Tuning a minibinder against a Skermanella cell wall hydrolase

Arginine stands out on this face of a cell wall hydrolase from Skermanella, recurring along one helix with leucines nearby. Its charged tip can pair with acids, while its flat guanidinium group and long stem offer a surface for aromatic rings.

The target: MTRRRLVPIPSPAASPATRPVQDRPDDGTVDTFARTLWGEARTETLRGIEALAAVVMNRAALEPGVAIADICRRFPCWSADNPERFRLSVVQPSVPAGSGRASSDALLFATCLRIARRAAAGLLDDPTGGATLYHDGGVLPDWAARLAPTAEIGDRLFYAAAEPAGGESGSGVPS

The starting minibinder, 78 residues long: MKEALEQRIREYGFEITKESDDYLQVKGENGEVFIDAYDIWMDWNDEDEIRLEDYDIRNATEEQQLAILDEFLEELAQ

Predicted structure:
């Protein structure tokens, strides 16, 4: 792969020539969504992140009166029990110019931002078959035992079923 | 501005697979190029390549956006 083939882009002039950057109403919603994807998708696979975004949007569709950001906050990465929860607030999509360091966290979060924007705009095809639940393939939660998965993407199995109480969507196993 | 980007994509001969206001998705043999109101970027068919560039196009002129797009379309044509 040829990361160095892409040249740096000069700062663009401020201009109304490309107006509709704000057609999505809530940058804070996209930000929360992207941080949720980042916190749940530690696999760094593009397909896995897209699948998680589809799950968020499928769950939001079941509850049209609930904001996407509130759906997102039900995911395990936001739990007070998550010792890495504080990292959700500090991750950035780029390292400062001249720092000389590239971070896999920054690259992953930039990818999550782009996927969150697509998903929130309705531009992400759903690869999960309508899934609202998932778990890591190395575990079998009680709620999954009698369900057939609708997709297997990366190391995860996805299911189109009614939400469990409390909106749990990640692994139910403390491993 | 979107019209100019669409024309350039078609001049390269690539298929636009999805479009909406301020959004274009372009497929080639070795990946896809995406344009939204914030960014132009590329995903290779190989899931391992995640790239970040300072490609904030929110305030770019049409000429600047076309120049950025040409770089990605040349990569897509590889």
């Amino acid at each position: 792969m040829t990361r160095r083939r892409l040249v740096p882009i000069p700062s663009p002039a401020a201009s109304p020539a490309t107006r509709p950057v704000q057609d999505r109403p809530d940058d804070g919603t996209v930000d929360t969504f992207a941080r949720t994807l980042w916190g749940e998708a530690r696999t760094e696979t593009l397909r896995g992140i897209e699948a998680l975004a589809a799950v968020v949007m499928n769950r939001a569709a079941l509850e049209p009166g609930v904001a996407i950001a509130d759906i997102c906050r039900r995911f395990p990465c936001w739990s007070a029990d998550n010792p890495e929860r504080f990292r959700l607030s500090v991750v950035q999509p780029s390292v400062p110019a001249g720092s000389g360091r590239a971070s896999s966290d920054a690259l992953l979060f930039a990818t999550c931002l782009r996927i969150a924007r697509r998903a929130a705009a309705g531009l992400l095809d759903d690869p999960t078959g309508g899934a609202t639940l998932y778990h890591d393939g190395g575990v079998l939660p009680d709620w999954a035992a009698r369900l057939a998965p609708t997709a297997e993407i990366g190391d995860r199995l996805f299911y189109a079923a009614a939400e469990p109480a409390g909106g749990e969507s990640g692994s139910g196993v403390p491993s | 501005m979107k019209e100019a980007l669409e024309q350039r994509i078609r001049e390269y001969g690539f298929e636009i697979t999805k479009e909406s206001d301020d959004y274009l998705q372009v497929k080639g043999e070795n990946g896809e190029v995406f344009i939204d109101a914030y960014d132009i970027w590329m995903d290779w068919n190989d899931e391992d390549e995640i790239r970040l560039e300072d490609y904030d196009i929110r305030n770019a002129t049409e000429e600047q956006q076309l120049a950025i797009l040409d770089e990605f379309l040349e990569e897509l044509a590889q």

All structures and outcomes here come from computer prediction, and none has been measured in an experiment.

In the starting model, binder D36 and D39 form salt bridges with target R117, and D39 also reaches target R114. The binder's Y23, F34 and W41 lie against target R118. Each variant is built on and compared with the template, meaning the best design so far. Substitutions always refer to the binder.

The first variant carries M1→W, and its predicted affinity is lower. Neither methionine nor tryptophan keeps a steady hold on the target from this terminal loop. The binder shifts position, but the contacts do not explain the loss.

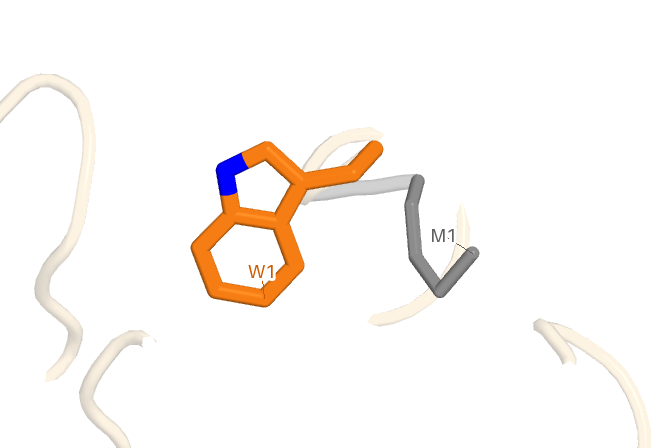
M1→W, with the old binder laid onto the new pose; close-ups show the old side chain in gray, the new one in orange and any target residues in blue. Here and below, any dashes link polar atoms that lie close in one sampled model; the text counts only contacts that most of the models share.

With D39→Q, in strand 4, the modelled interaction gets much weaker. Aspartate pairs with target R114 and R117, whereas glutamine can offer hydrogen bonds but no charge. The model can no longer place the binder with confidence, which suggests that these salt bridges help anchor it.

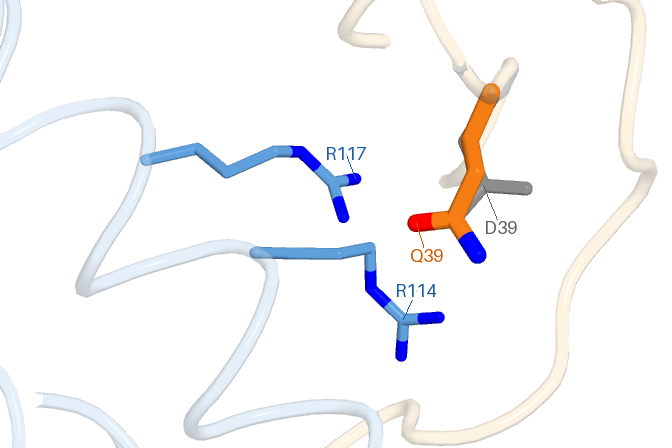
D39→Q laid onto the earlier design's pose, beside target R114 and R117.

Combining M1→I with D36→Q sharply decreases predicted affinity. The loop aspartate loses the charge it used to pair with target R117, and no reliable binding arrangement emerges. That lost bridge is a plausible cause, but the two substitutions are not tested separately, and position 1 has already proved sensitive.

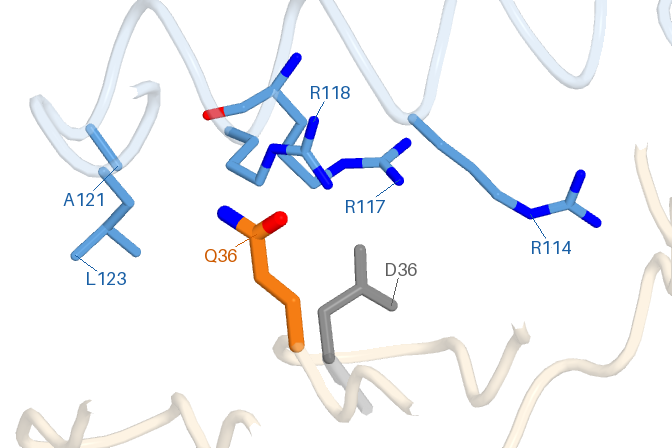
D36→Q with target R114, R117, R118, A121 and L123.

D54→A, in strand 5, increases predicted affinity. The aspartate only grazes target I9, while alanine grazes both I9 and R114, and binder I50 gains packing against target L46. Removing a little-used charge may let the neighboring loop settle better. This variant becomes the template.

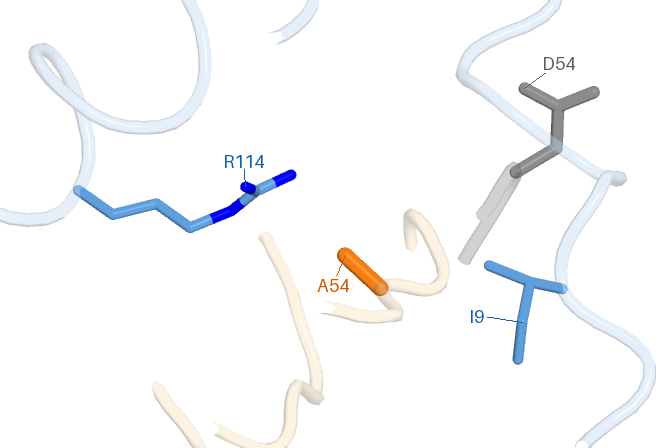
D54→A near target I9 and R114, with the old binder laid onto the new pose.

After Y23→I, in strand 2, the design is far less likely to bind, by the model. Tyrosine hydrogen-bonds to target R118 and rests against both R118 and L123. Isoleucine is hydrophobic but has neither ring nor hydroxyl, which may be why the binder's placement becomes uncertain.

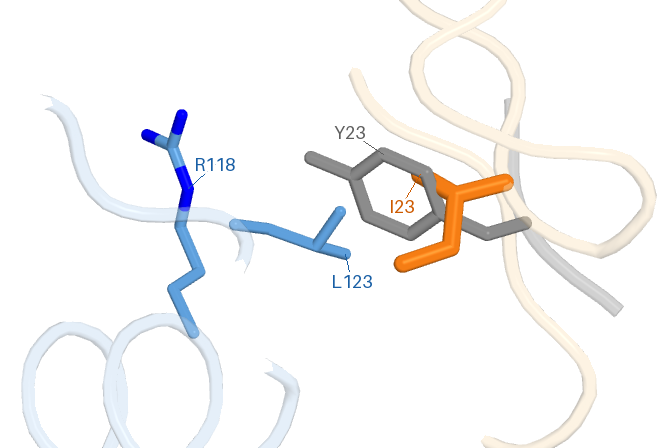
Y23→I beside target R118 and L123.

W44→F, in strand 4, leaves predicted affinity about the same. Tryptophan brushes target R4 and R5, and phenylalanine brushes target R47 instead. The binder moves, giving up some packing on target L46 and I9, yet neither ring seems central to the interface. The template keeps W44.

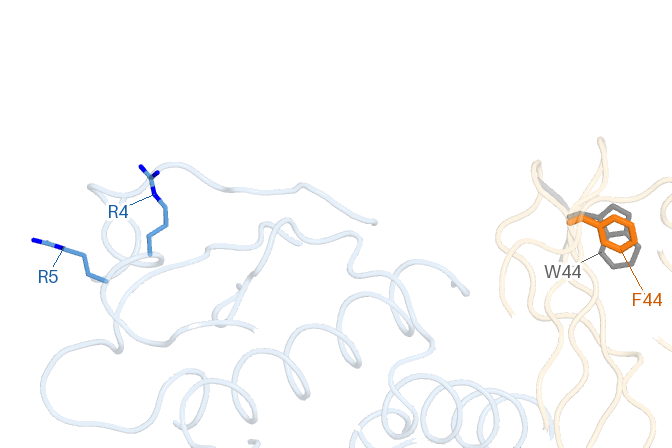
W44→F near target R4 and R5.

A variant with S20→A and E47→R outperforms the template in silico. In strand 1, alanine packs against target L123, which the more polar serine hardly meets. At loop position 47, glutamate skims target T2 and R4, while arginine finds no lasting partner. In the shifted pose, binder I50 gains packing on target L108 and a backbone hydrogen bond to target T111, and binder R51 meets target L107, though binder Y55 loses its packing on target I9. Either substitution could be responsible, and both are carried forward.

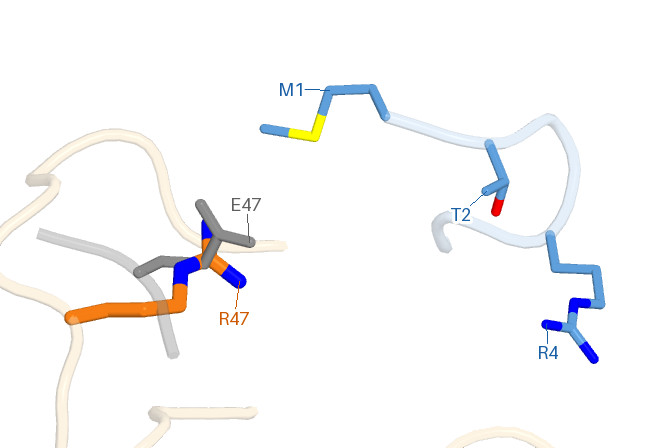
E47→R with target M1, T2 and R4.

Pairing M1→A with Y55→E makes predicted affinity much lower. Position 1 still has no steady contact. In strand 5, glutamate trades tyrosine's light touch on target P8 for a salt bridge with target R5, but the binder moves and loses contacts with target T45, T111 and L107. A new salt bridge does not guarantee a gain, although the blame cannot be assigned to one substitution.

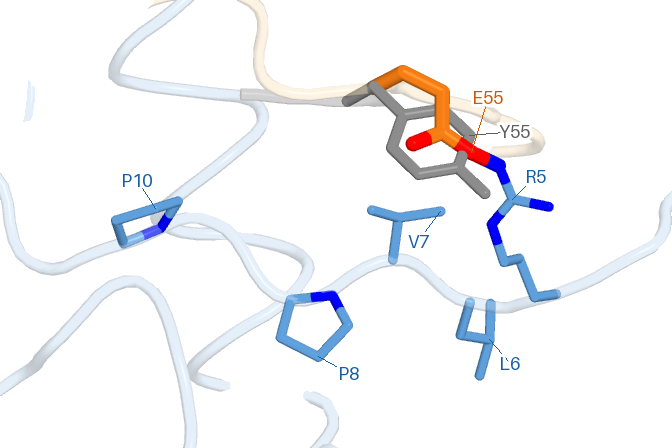
Y55→E alongside target R5, L6, V7, P8 and P10.

The Y23→V variant underperforms badly in silico. Valine, like isoleucine, cannot reproduce tyrosine's ring packing and hydrogen bond at target R118, and again the model settles on no trustworthy pose. Together, the two results suggest that hydrophobicity alone is not enough here.

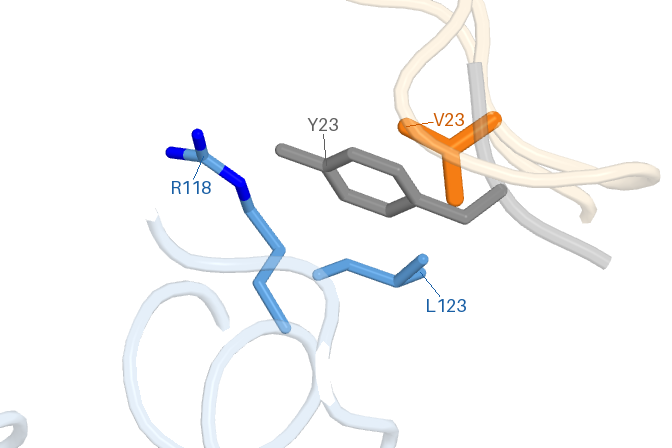
Y23→V beside target R118 and L123.

With N59→V, in a loop, predicted affinity decreases steeply. Asparagine only just reaches target A14, and valine has no stable contact. The cost may be indirect: the pose changes, binder R58 comes close to the like-charged target R19, and binder I50 and R51 lose contacts with target L108, T111 and L107.

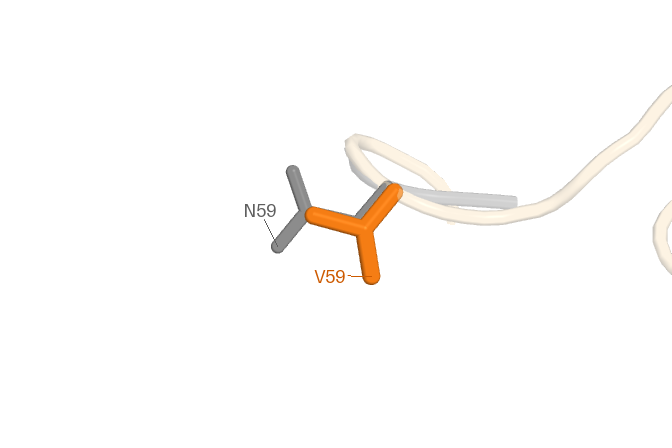
N59→V, with the old binder laid onto the new pose.

L52→E, in strand 5, makes the modelled interaction stronger. Leucine lies against target L46, whereas glutamate packs on target T111, hydrogen-bonds to it and forms a salt bridge with target R114. Another acid facing the arginine-rich helix appears to outweigh what the accompanying shift costs, including a salt bridge from binder D43 to target R47 and some packing on target T45 and L108. E52 joins the template.

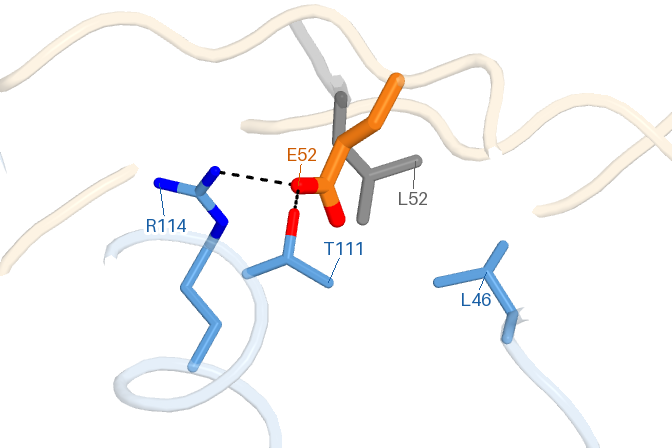
L52→E with target L46, T111 and R114.

Y38→P together with E52→Q leaves the design much less likely to bind, by the model. At loop position 38, tyrosine's packing on target R117 gives way to proline's on target R19. Glutamine still hydrogen-bonds to target R114 but lacks the salt bridge and the hold on target T111. Binder A20, Y23 and D39 also lose packing. The missing charge, the missing ring and proline's rigid backbone could each contribute.

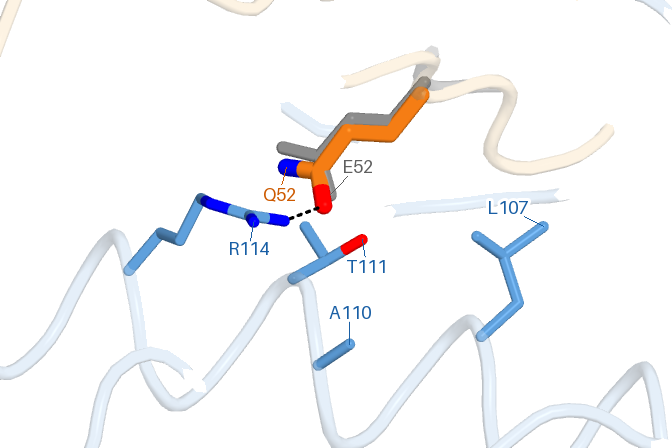
E52→Q near target L107, A110, T111 and R114, with the old binder laid onto the new pose.

Predicted affinity holds roughly steady with D39→E. The longer acid keeps the salt bridges to target R114 and R117 despite a shift in pose. Set beside the glutamine result, this suggests that charge matters more than length at this position. With no clear gain, D39 stays.

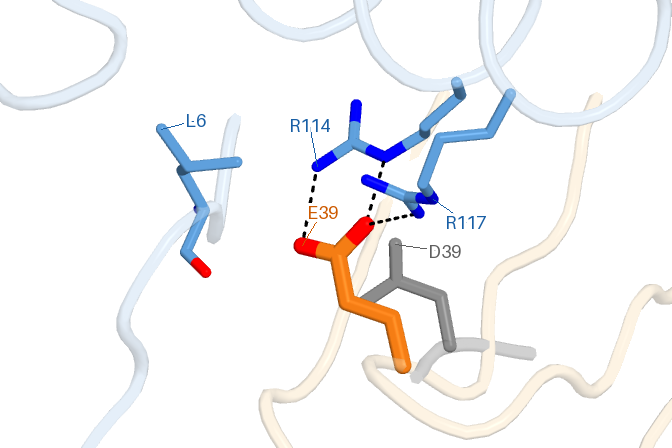
D39→E with target L6, R114 and R117.

The loop substitutions D22→N and I50→F together perform on a par with the template in silico. Position 22 loses a faint contact with target R24. Isoleucine packs along target E44, T45 and L46 and shares a backbone hydrogen bond with E44, while phenylalanine rests on target L46 and T111. This may be an even trade, and neither substitution is kept.

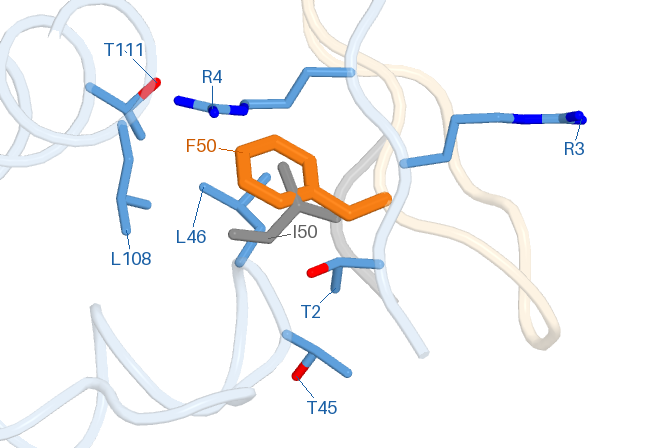
I50→F among target residues including T45, L46, L108 and T111.

N59→F makes little difference to predicted affinity. The ring packs against target R19 in place of asparagine's glancing contact with target A14. Valine's result on an earlier template therefore seems not to reflect a need for polarity, and its branching next to the backbone may matter instead. The template retains N59.

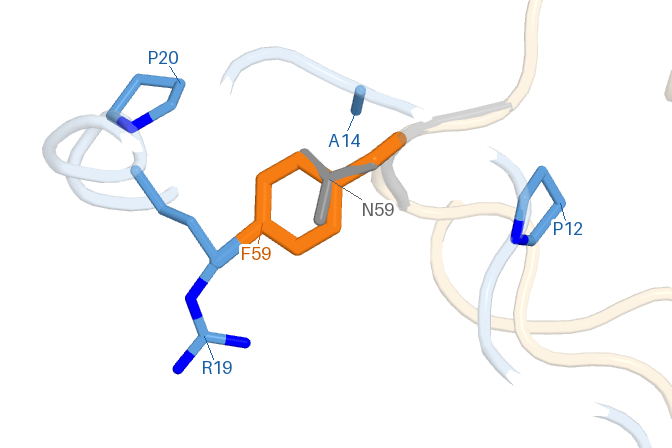
N59→F near target P12, A14, R19 and P20, with the old binder laid onto the new pose.

With M42→F, in strand 4, the modelled interaction is about as strong as before. The pose shifts, but neither side chain engages the target consistently, and the substitution is not adopted.

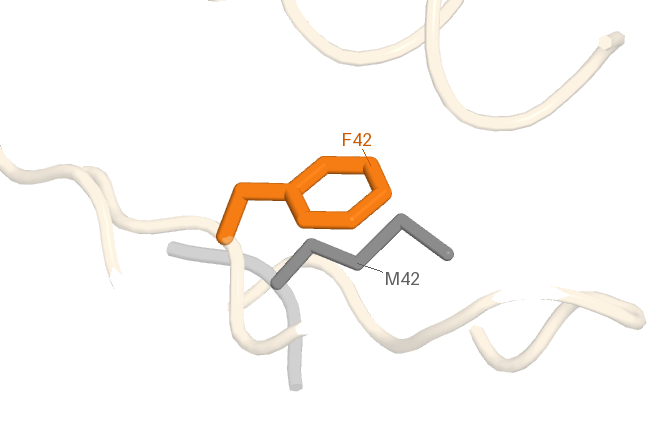
M42→F, with no target residue near enough to draw.

W41→Q, also in strand 4, greatly decreases predicted affinity. Tryptophan lies across target R114 and R118, which glutamine scarcely reaches. Binder Y23 also loses its hydrogen bond to target R118, binder D39 its bridge to target R114, and binder A20 its packing on target L123. The broad indole ring probably helps hold these neighboring contacts in register.

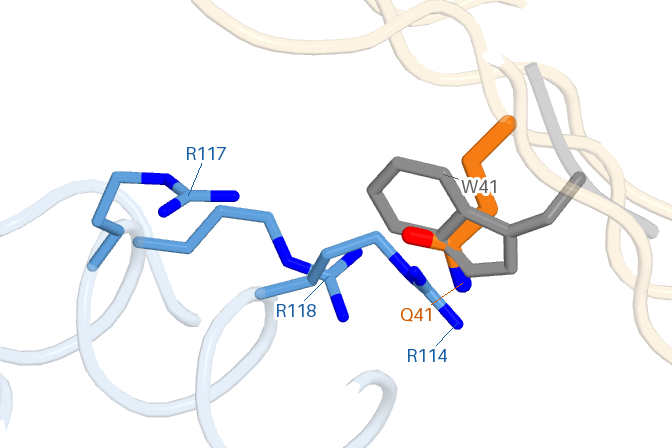
W41→Q beside target R114, R117 and R118.

The best design overall carries S20→A, E47→R, L52→E and D54→A. Its predicted affinity is much higher than the starting design's, and its interface is modelled with confidence.

The final sequence: MKEALEQRIREYGFEITKEADDYLQVKGENGEVFIDAYDIWMDWNDRDEIREEAYDIRNATEEQQLAILDEFLEELAQ

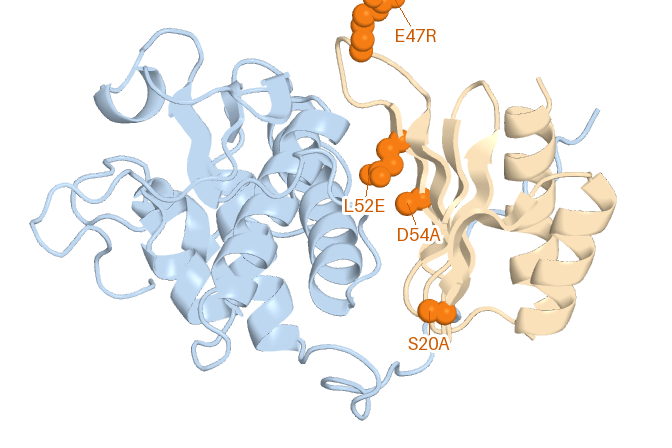
The whole final complex, with the target in pale blue, the binder in pale orange and side chains that differ from the start as orange spheres.

The predictions favor a binder that meets target R114, R117 and R118 with both acids and aromatic rings. The acids sit at binder positions 36, 39 and 52, with either aspartate or glutamate serving at 39. Among the rings, the evidence is strongest for tyrosine at 23 and tryptophan at 41, while binder F34 and Y38 add further packing. Around this core, binder K18 and A20 cover target L123, K18 pairs with target D125, and binder I50 lies along target E44 to L46. Alanine is preferred to aspartate at binder position 54, so an acid seems to help only where it finds a partner.

The predictions disfavor neutralizing the acids that face the arginines, most clearly at binder position 39, as well as branched aliphatic side chains at 23 and glutamine at 41. Even peripheral changes, such as tryptophan at 1 or valine at 59, can be costly, so a substitution is best judged by whether the whole modelled arrangement of acids and rings, and the contacts around it, survives.